Target, the terminase small subunit from Buttiauxella sp. 3AFRM03: MNKPANEPENEGDEQGDDIEREIRLQEARIRLTEAQALAQELKNLRDERGVVDTAFCSFALSRLENDIASILDSIPLSMQRRFVDIGKAQLEFLKKLIAKATNNATTTSGKIPEMLDEYIDSAS

Starting minibinder: SDEELERLAERMIAKIFEKARRRFWAFVRSFANPNGEIPRKELEKQLRKYKKSILKGPPKSLFKVLLAADDDDDDVDVDDFLAAL

Backbone model:
């Protein structure tokens, strides 16, 4: 037996077409609402400084090393103030070793723009 | 001799920085998400741990430099550092 040719001649408003359109509109509204919620969450994370990238991690490490180097550089002066009888030759030797080792161990302590340029050059 | 003292001091200082860098990058490799992002609060916590472990001082001076925030005292007591050496 033949099947009727089911042509979509319903130009009007079959309830199926209206329902299907309503479903698509609701799905679009859900996607918009989800996108708005994600945008708000990303804004909240940015406002709270929620994430950083590994480039900033390298920059932060350089700042930590500069902090450590500054503390190490203060040691000879503090020893001289506290122990007046320390031998001058040993104190000068310690100063030179700390300065040399600190310069070898740390990155440049320049301004942020200079440190960023140096990072970009070393990454190329 | 002076040469032996120089080599020892250079090795001690180099080991401090090398150990700190190795631990820091191991943390970064283990904690970064696939986009190469790390939670800022975890990075701050880890920087405090590394500075405290190496120099036994509070990390507040580092945060002052990084965030241009609080103006705190120096965080490492020289006497405590010398005792650790």
């Amino acid at each position: 037996m033949n099947k009727p040719a089911n042509e979509p001649e319903n130009e009007g408003d079959e309830q199926g077409d209206d329902i299907e359109r309503e479903i698509r509109l609701q799905e679009a509204r859900i996607r918009l609402t989800e996108a708005q919620a994600l945008a708000q969450e990303l804004k909240n994370l940015r406002d709270e400084r929620g994430v950083v990238d590994t480039a900033f991690c390298s920059f932060a490490l350089s700042r930590l090393e500069n902090d450590i180097a500054s503390i190490l550089d203060s040691i000879p002066l503090s020893m001289q103030r506290r122990f007046v009888d320390i031998g001058k030759a040993q104190l000068e030797f310690l100063k030179k070793l700390i300065a040399k080792a600190t310069n070898n161990a740390t990155t440049t302590s320049g301004k942020i723009p200079e440190m960023l340029d140096e990072y970009i050059d070393s990454a190329s | 001799s002076d040469e032996e003292l120089e080599r020892l001091a250079e090795r001690m200082i180099a080991k401090i920085f090398e150990k700190a860098r190795r631990r820091f990058w191991a943390f970064v490799r283990s904690f970064a998400n696939p986009n190469g992002e790390i939670p800022r609060k975890e990075l701050e916590k880890q920087l405090r741990k590394y500075k405290k472990s190496i120099l036994k001082g509070p990390p507040k001076s580092l945060f002052k430099v990084l965030l241009a925030a609080d103006d705190d005292d120096d965080d490492v007591d020289v006497d405590d550092f010398l005792a650790a050496l």

All structures and outcomes here are computed, and none has been confirmed by experiment.

## Step 1

Glutamate in place of Ala9, isoleucine in place of Pro39, arginine in place of Tyr50: probably a worse binder. No reliable pose emerges. In the parent sequence, Ala9 (helix 1) and Tyr50 (helix 2) rest on target Leu97 and Leu64, while loop residue Pro39 grazes target Gly50 and Val51. Charges may be unwelcome against those leucines.

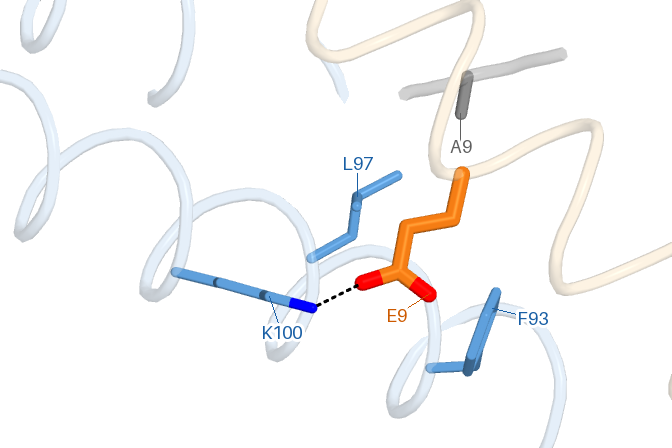
Glutamate in place of Ala9 near target Phe93, Leu97 and Lys100, with old side chains gray, new ones orange and target residues blue. The close-ups each come from a single predicted structure, whose polar contacts are dashed; the text goes by what most predictions agree on, which may be fewer bonds.

## Step 2

With tryptophan in place of Glu10, phenylalanine in place of Val28 and tryptophan in place of Ile38, binding should weaken. The complex is too uncertain to interpret. Glu10's salt bridge to target Lys100 becomes impossible, and large rings may crowd the spots where Val28 meets target Cys57 and Ile38 pairs backbones with target Val52.

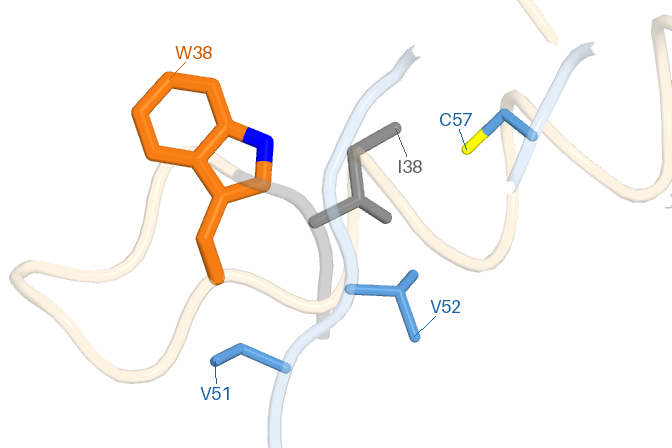
Tryptophan in place of Ile38, overlaid on the parent pose, with target Val51, Val52 and Cys57.

## Step 3

The variant with alanine in place of Gly36, lysine in place of Leu55 and leucine in place of Asp79 is predicted to perform worse than the parent sequence. Its placement is unresolved. Gly36's backbone bond to target Thr54 may need glycine's flexibility, and lysine may suit target Ile71 poorly compared with Leu55 of helix 3. Asp79 has no lasting contact to lose.

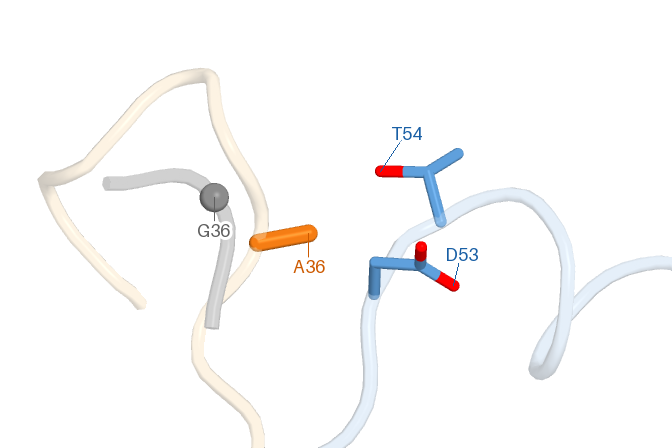
Alanine in place of Gly36, beside target Asp53 and Thr54.

## Step 4

Glutamine in place of Glu6, with leucine in place of both Phe17 and Phe24, appears to impair predicted binding. No dependable pose remains. All three lie in helix 1: Glu6 pairs with target Lys100, Phe24 covers target Cys57 and Leu61, and Phe17 sits among target Glu65, Ile68, Ala69, Leu72, Ala105 and Thr106. Leucine may underfill these aromatic sites.

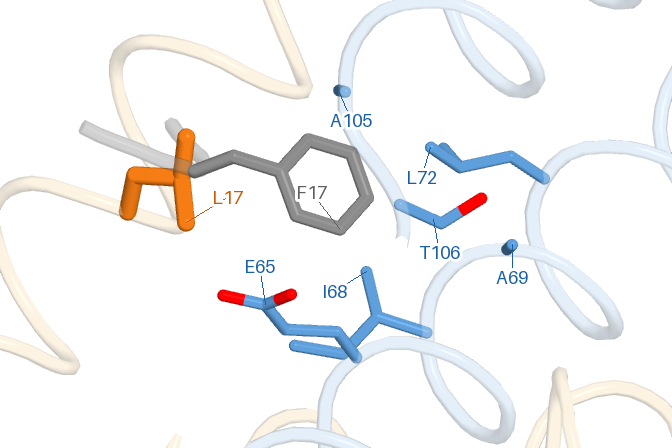
Leucine in place of Phe17, overlaid on the parent pose, with target residues including Ile68, Leu72 and Ala105.

## Step 5

With valine in place of Arg40, modelled engagement likely intensifies. This helix 2 position keeps its backbone bond to target Gly50 and its packing on target Gly50 and Val52, and adds target Val51. Binder Ile13 also reaches target Leu72. A compact nonpolar side chain seems to suit this valine-rich loop. The edit is carried forward.

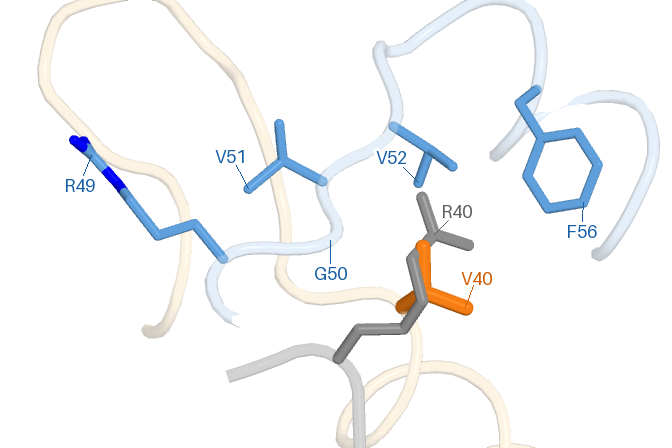
Valine in place of Arg40, against target Gly50, Val51 and Val52.

## Step 6

For valine in place of each of Ile38, Asp70 and Asp75, predicted binding is higher. Val38 preserves the contacts with target Val52 and Cys57. Neither aspartate engages the target steadily, whereas Val70 in helix 3 packs on target Gln90, Phe93 and Leu94 and bonds to Gln90 through its backbone, and Val75 brushes target Phe83. Binder Leu66 gains target Ile75 and Leu94. Removing charge beside this hydrophobic surface plausibly helps, though no edit is isolated. All three join the parent sequence.

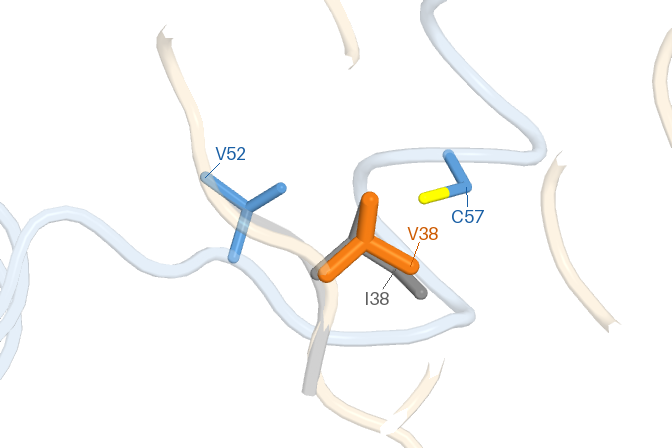
Valine in place of Ile38, with target Val52 and Cys57.

## Step 7

Aspartate in place of Arg7, glycine in place of Ala68, tyrosine in place of Ala69: probably a neutral change. Positions 7 and 68 stay out of contact. Tyr69 covers target Phe93 and Leu94, where alanine only skims Phe93, but binder Val70 loses its bond to target Gln90, perhaps offsetting the gain. The parent sequence stands.

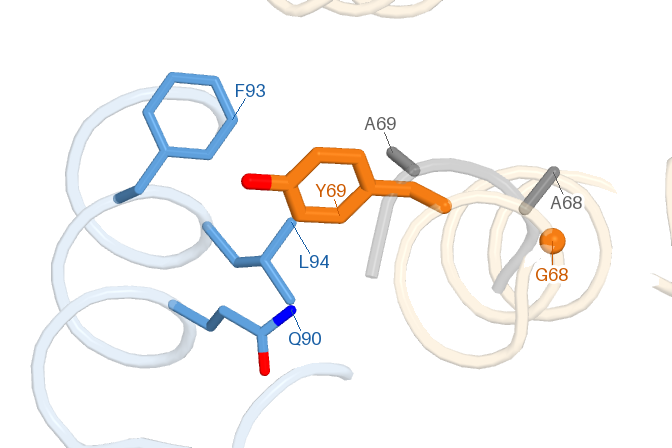
Tyrosine in place of Ala69 and glycine in place of Ala68 near target Gln90, Phe93 and Leu94, with the parent overlaid on the new pose.

## Step 8

When asparagine goes in place of Phe17 and isoleucine in place of both Val70 and Leu85, binding should weaken sharply. The pose shifts, and Asn17 holds none of the ring's contacts. Ile70 retains only packing on target Gln90, while terminal Ile85 meets target Ile75. Emptying the Phe17 pocket is the likeliest cause, consistent with step 4.

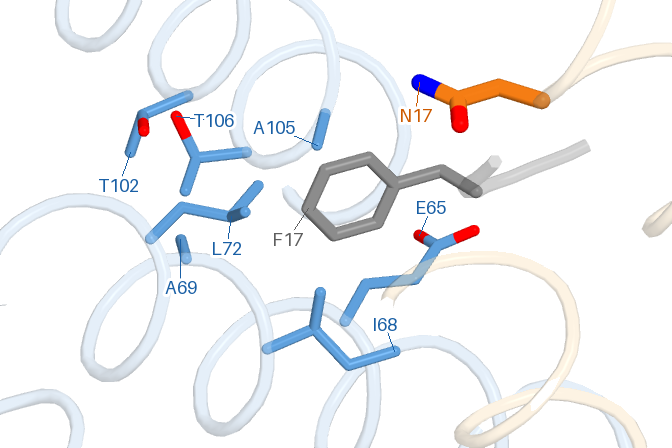
Asparagine in place of Phe17, with target residues including Ile68, Leu72 and Ala105.

## Step 9

The variant with isoleucine in place of Glu37, arginine in place of Leu47 and methionine in place of Leu55 is predicted to perform far worse than the parent sequence. It finds no convincing pose. Isoleucine cannot keep Glu37's salt bridge to target Arg49, and Arg47 brings charge toward a nonpolar surface. The leucines' faint contacts with target Ala60 and Ile71 hardly explain so large a drop.

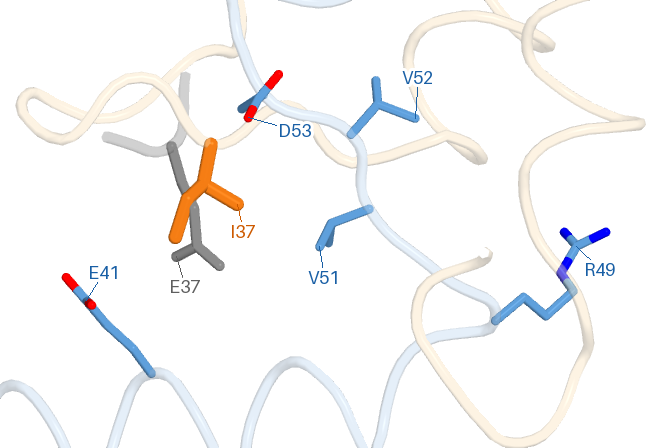
Isoleucine in place of Glu37, near target Arg49, Val51 and Asp53.

## Step 10

Serine in place of Gly36, tyrosine in place of Val38 and aspartate in place of Pro58 together appear to impair predicted binding severely. The binder cannot be placed reliably. As in steps 2 and 3, larger residues may disturb the loop's bonds to target Val52 and Thr54. Aspartate also puts charge where Pro58 lies on target Leu72 and Ile75.

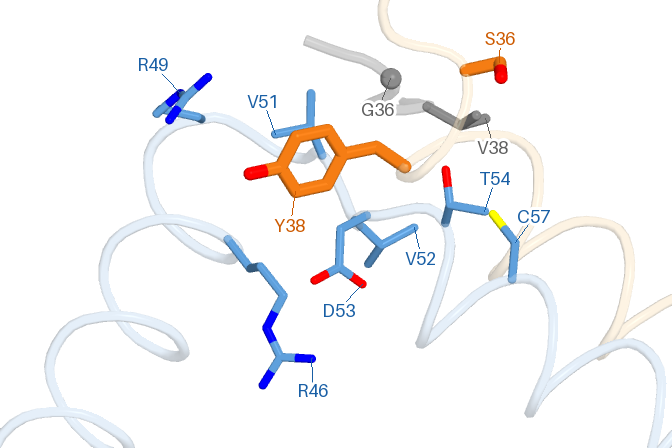
Tyrosine in place of Val38 and serine in place of Gly36, overlaid on the parent pose, near target Val52, Thr54 and Cys57.

## Step 11

With lysine in place of Pro39, isoleucine in place of Leu62 and glutamate in place of Leu67, modelled engagement likely fades. Position 39 remains peripheral, and the pose shifts as Ile62 settles on target Leu97 and Ile98. Glu67 gives up leucine's packing on target Met79 and Phe83, a patch that probably disfavors charge.

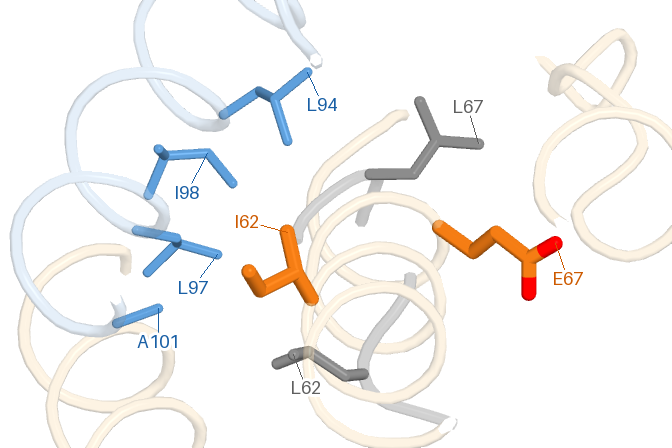
Isoleucine in place of Leu62 and glutamate in place of Leu67, with target Leu94, Leu97 and Ile98 and the parent overlaid on the new pose.

## Step 12

For tyrosine in place of Ala69 alone, predicted binding is steady. The ring spreads over target Gln90, Phe93 and Leu94, but binder Leu66 loses target Leu94 and Val70 again loses its backbone bond. Tyrosine seems to redistribute helix 3's contacts without net benefit, and it is not kept.

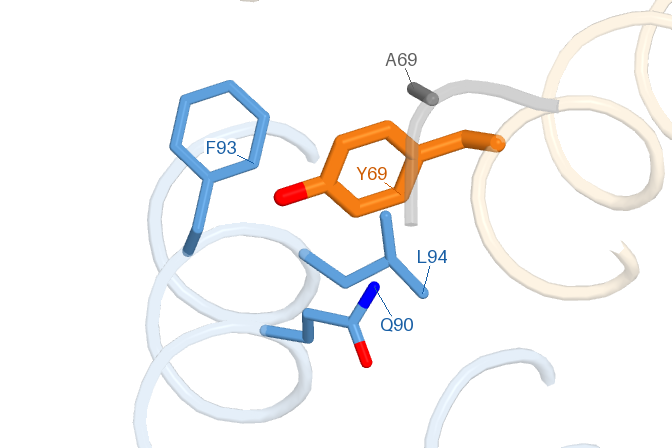
Tyrosine in place of Ala69, against target Gln90, Phe93 and Leu94.

## Step 13

Lysine in place of Val40, aspartate in place of Ala84, valine in place of Leu85: probably a worse binder. Lys40 keeps valine's contacts and adds a salt bridge to target Asp47, but positions 84 and 85 leave target Arg82 and Ser78. The pose shifts, and binder Phe24 and Val28 lose target Cys57. The new charge pair apparently cannot compensate.

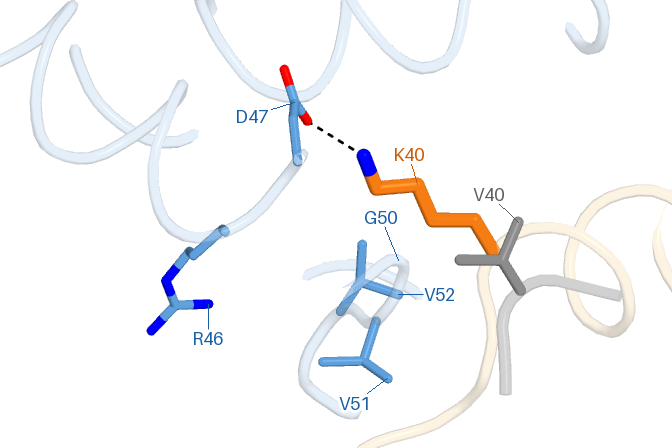
Lysine in place of Val40, near target Asp47, Val51 and Val52, with the parent overlaid on the new pose.

## Step 14

With isoleucine in place of Pro59, phenylalanine in place of Leu66 and tyrosine in place of Ala69, binding should strengthen. All are in helix 3. Phe66 keeps target Ile75 and Leu94 and adds Met79, Leu97 and Ile98. Ile59 lightly meets target Ile71 and Leu72, which proline does not, and Tyr69 packs as in step 12. Since tyrosine alone is neutral, fuller hydrophobic packing by Phe66 is a plausible cause, though it is not isolated. All three are carried forward.

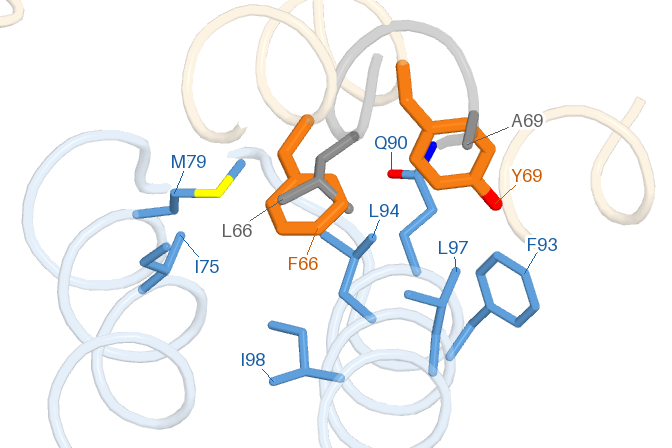
Phenylalanine in place of Leu66 and tyrosine in place of Ala69, among target residues including Met79, Phe93, Leu94 and Ile98.

## Step 15

The variant with glutamine in place of Ala14 is predicted to perform on par with the parent sequence. The longer helix 1 side chain firms up a glancing contact with target Ala105, apparently too little to matter. It is not adopted.

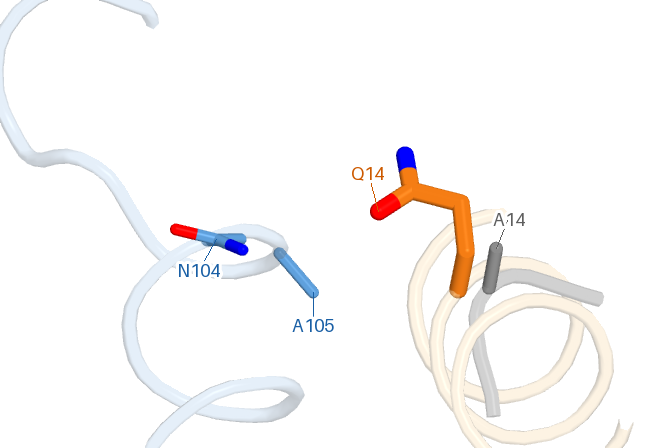
Glutamine in place of Ala14, beside target Asn104 and Ala105.

## Step 16

Proline in place of Leu43, serine in place of Asp71 and alanine in place of Val76 appear to impair predicted binding greatly. Pro43 keeps target Phe56 but loses Ala60, and in the loop Ala76 leaves target Phe83 while position 71 stays unengaged. Binder Trp25 also loses target Thr54, Ser58 and Leu61. Proline may distort helix 2, unsettling neighboring contacts.

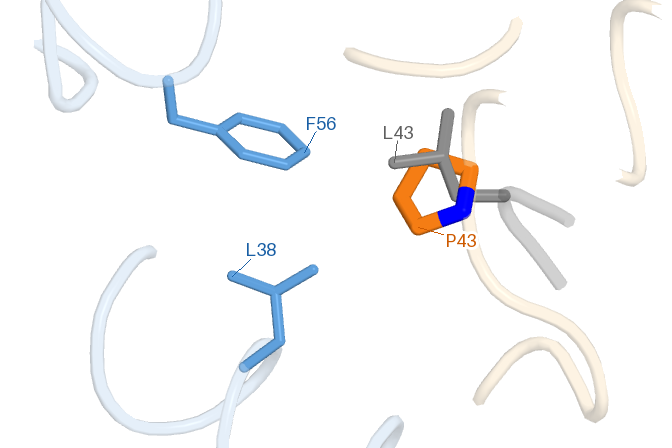
Proline in place of Leu43, near target Leu38 and Phe56, with the parent overlaid on the new pose.

## Step 17

With valine in place of Ile13 and methionine in place of both Leu67 and Phe81, modelled engagement likely remains steady. Val13 keeps target Leu72 and Ala101 but loses Ile98. Met67 adds target Met79 to Phe83, while Met81 leaves target Ser78 and Arg82. Modest hydrophobic swaps seem tolerated here, and the parent sequence is unchanged.

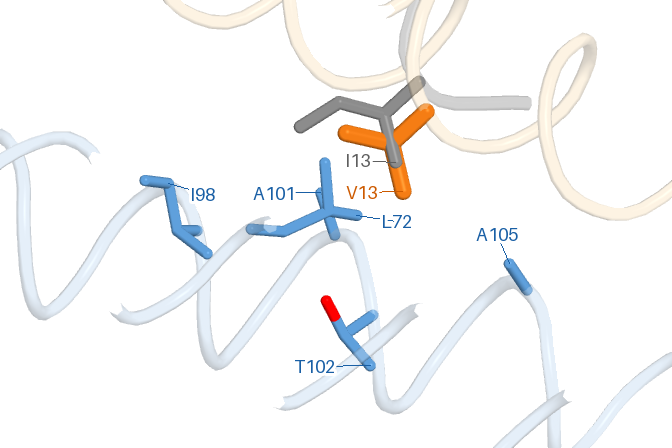
Valine in place of Ile13, with target Leu72, Ile98 and Ala101.

## Step 18

For glutamate in place of Phe81, predicted binding is about the same. This helix 4 position again loses target Ser78 and Arg82, suggesting that the ring's contacts are dispensable. The edit is not kept.

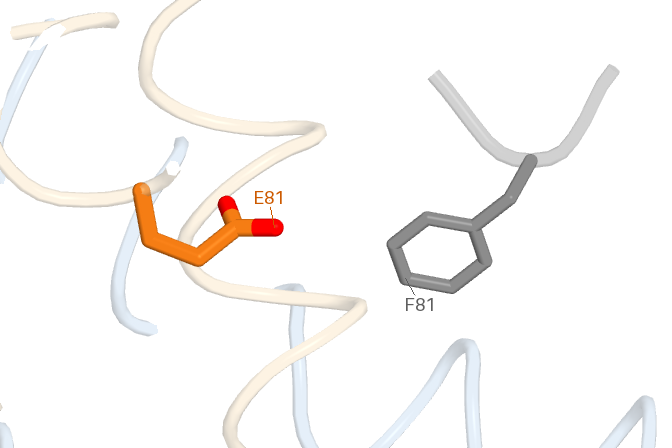
Glutamate in place of Phe81, with the parent overlaid on the new pose and no target residue near enough to show.

## What the predictions favor

The best design comes from step 14. It combines Val38, Val40, Ile59, Phe66, Tyr69, Val70 and Val75, has a confidently modelled interface, and is predicted to bind far better than the starting design.

Final sequence: SDEELERLAERMIAKIFEKARRRFWAFVRSFANPNGEVPVKELEKQLRKYKKSILKGPIKSLFKVFLAYVDDDDVVDVDDFLAAL

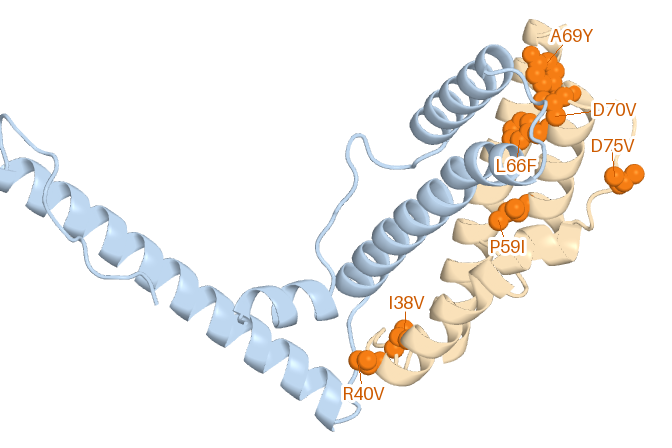
The final complex, with the target pale blue, the binder pale orange and side chains that differ from the start as orange spheres.

The predictions favor broad nonpolar coverage of the target's helices. Binder helix 1 supplies Phe17 to the pocket around target Ile68, Leu72 and Ala105, and Phe24 and Trp25 to target Cys57 and Leu61. Its Glu6 and Arg21 form flanking salt bridges with target Lys100 and Glu65. Helix 3 does best with an aromatic at 66 and hydrophobic residues at 67 and 70, facing target Ile75, Met79, Phe83 and Leu94. Along target Gly50 to Val52, backbone pairing with compact valines at binder positions 38 and 40 is favored.

Features to avoid, inferred mostly from combined edits, are a smaller residue at binder position 17, replacement of Gly36, large rings at 38, proline at 43 and charges facing hydrophobic patches. Extra contact alone does not ensure a predicted gain, as binder positions 14 and 69 show.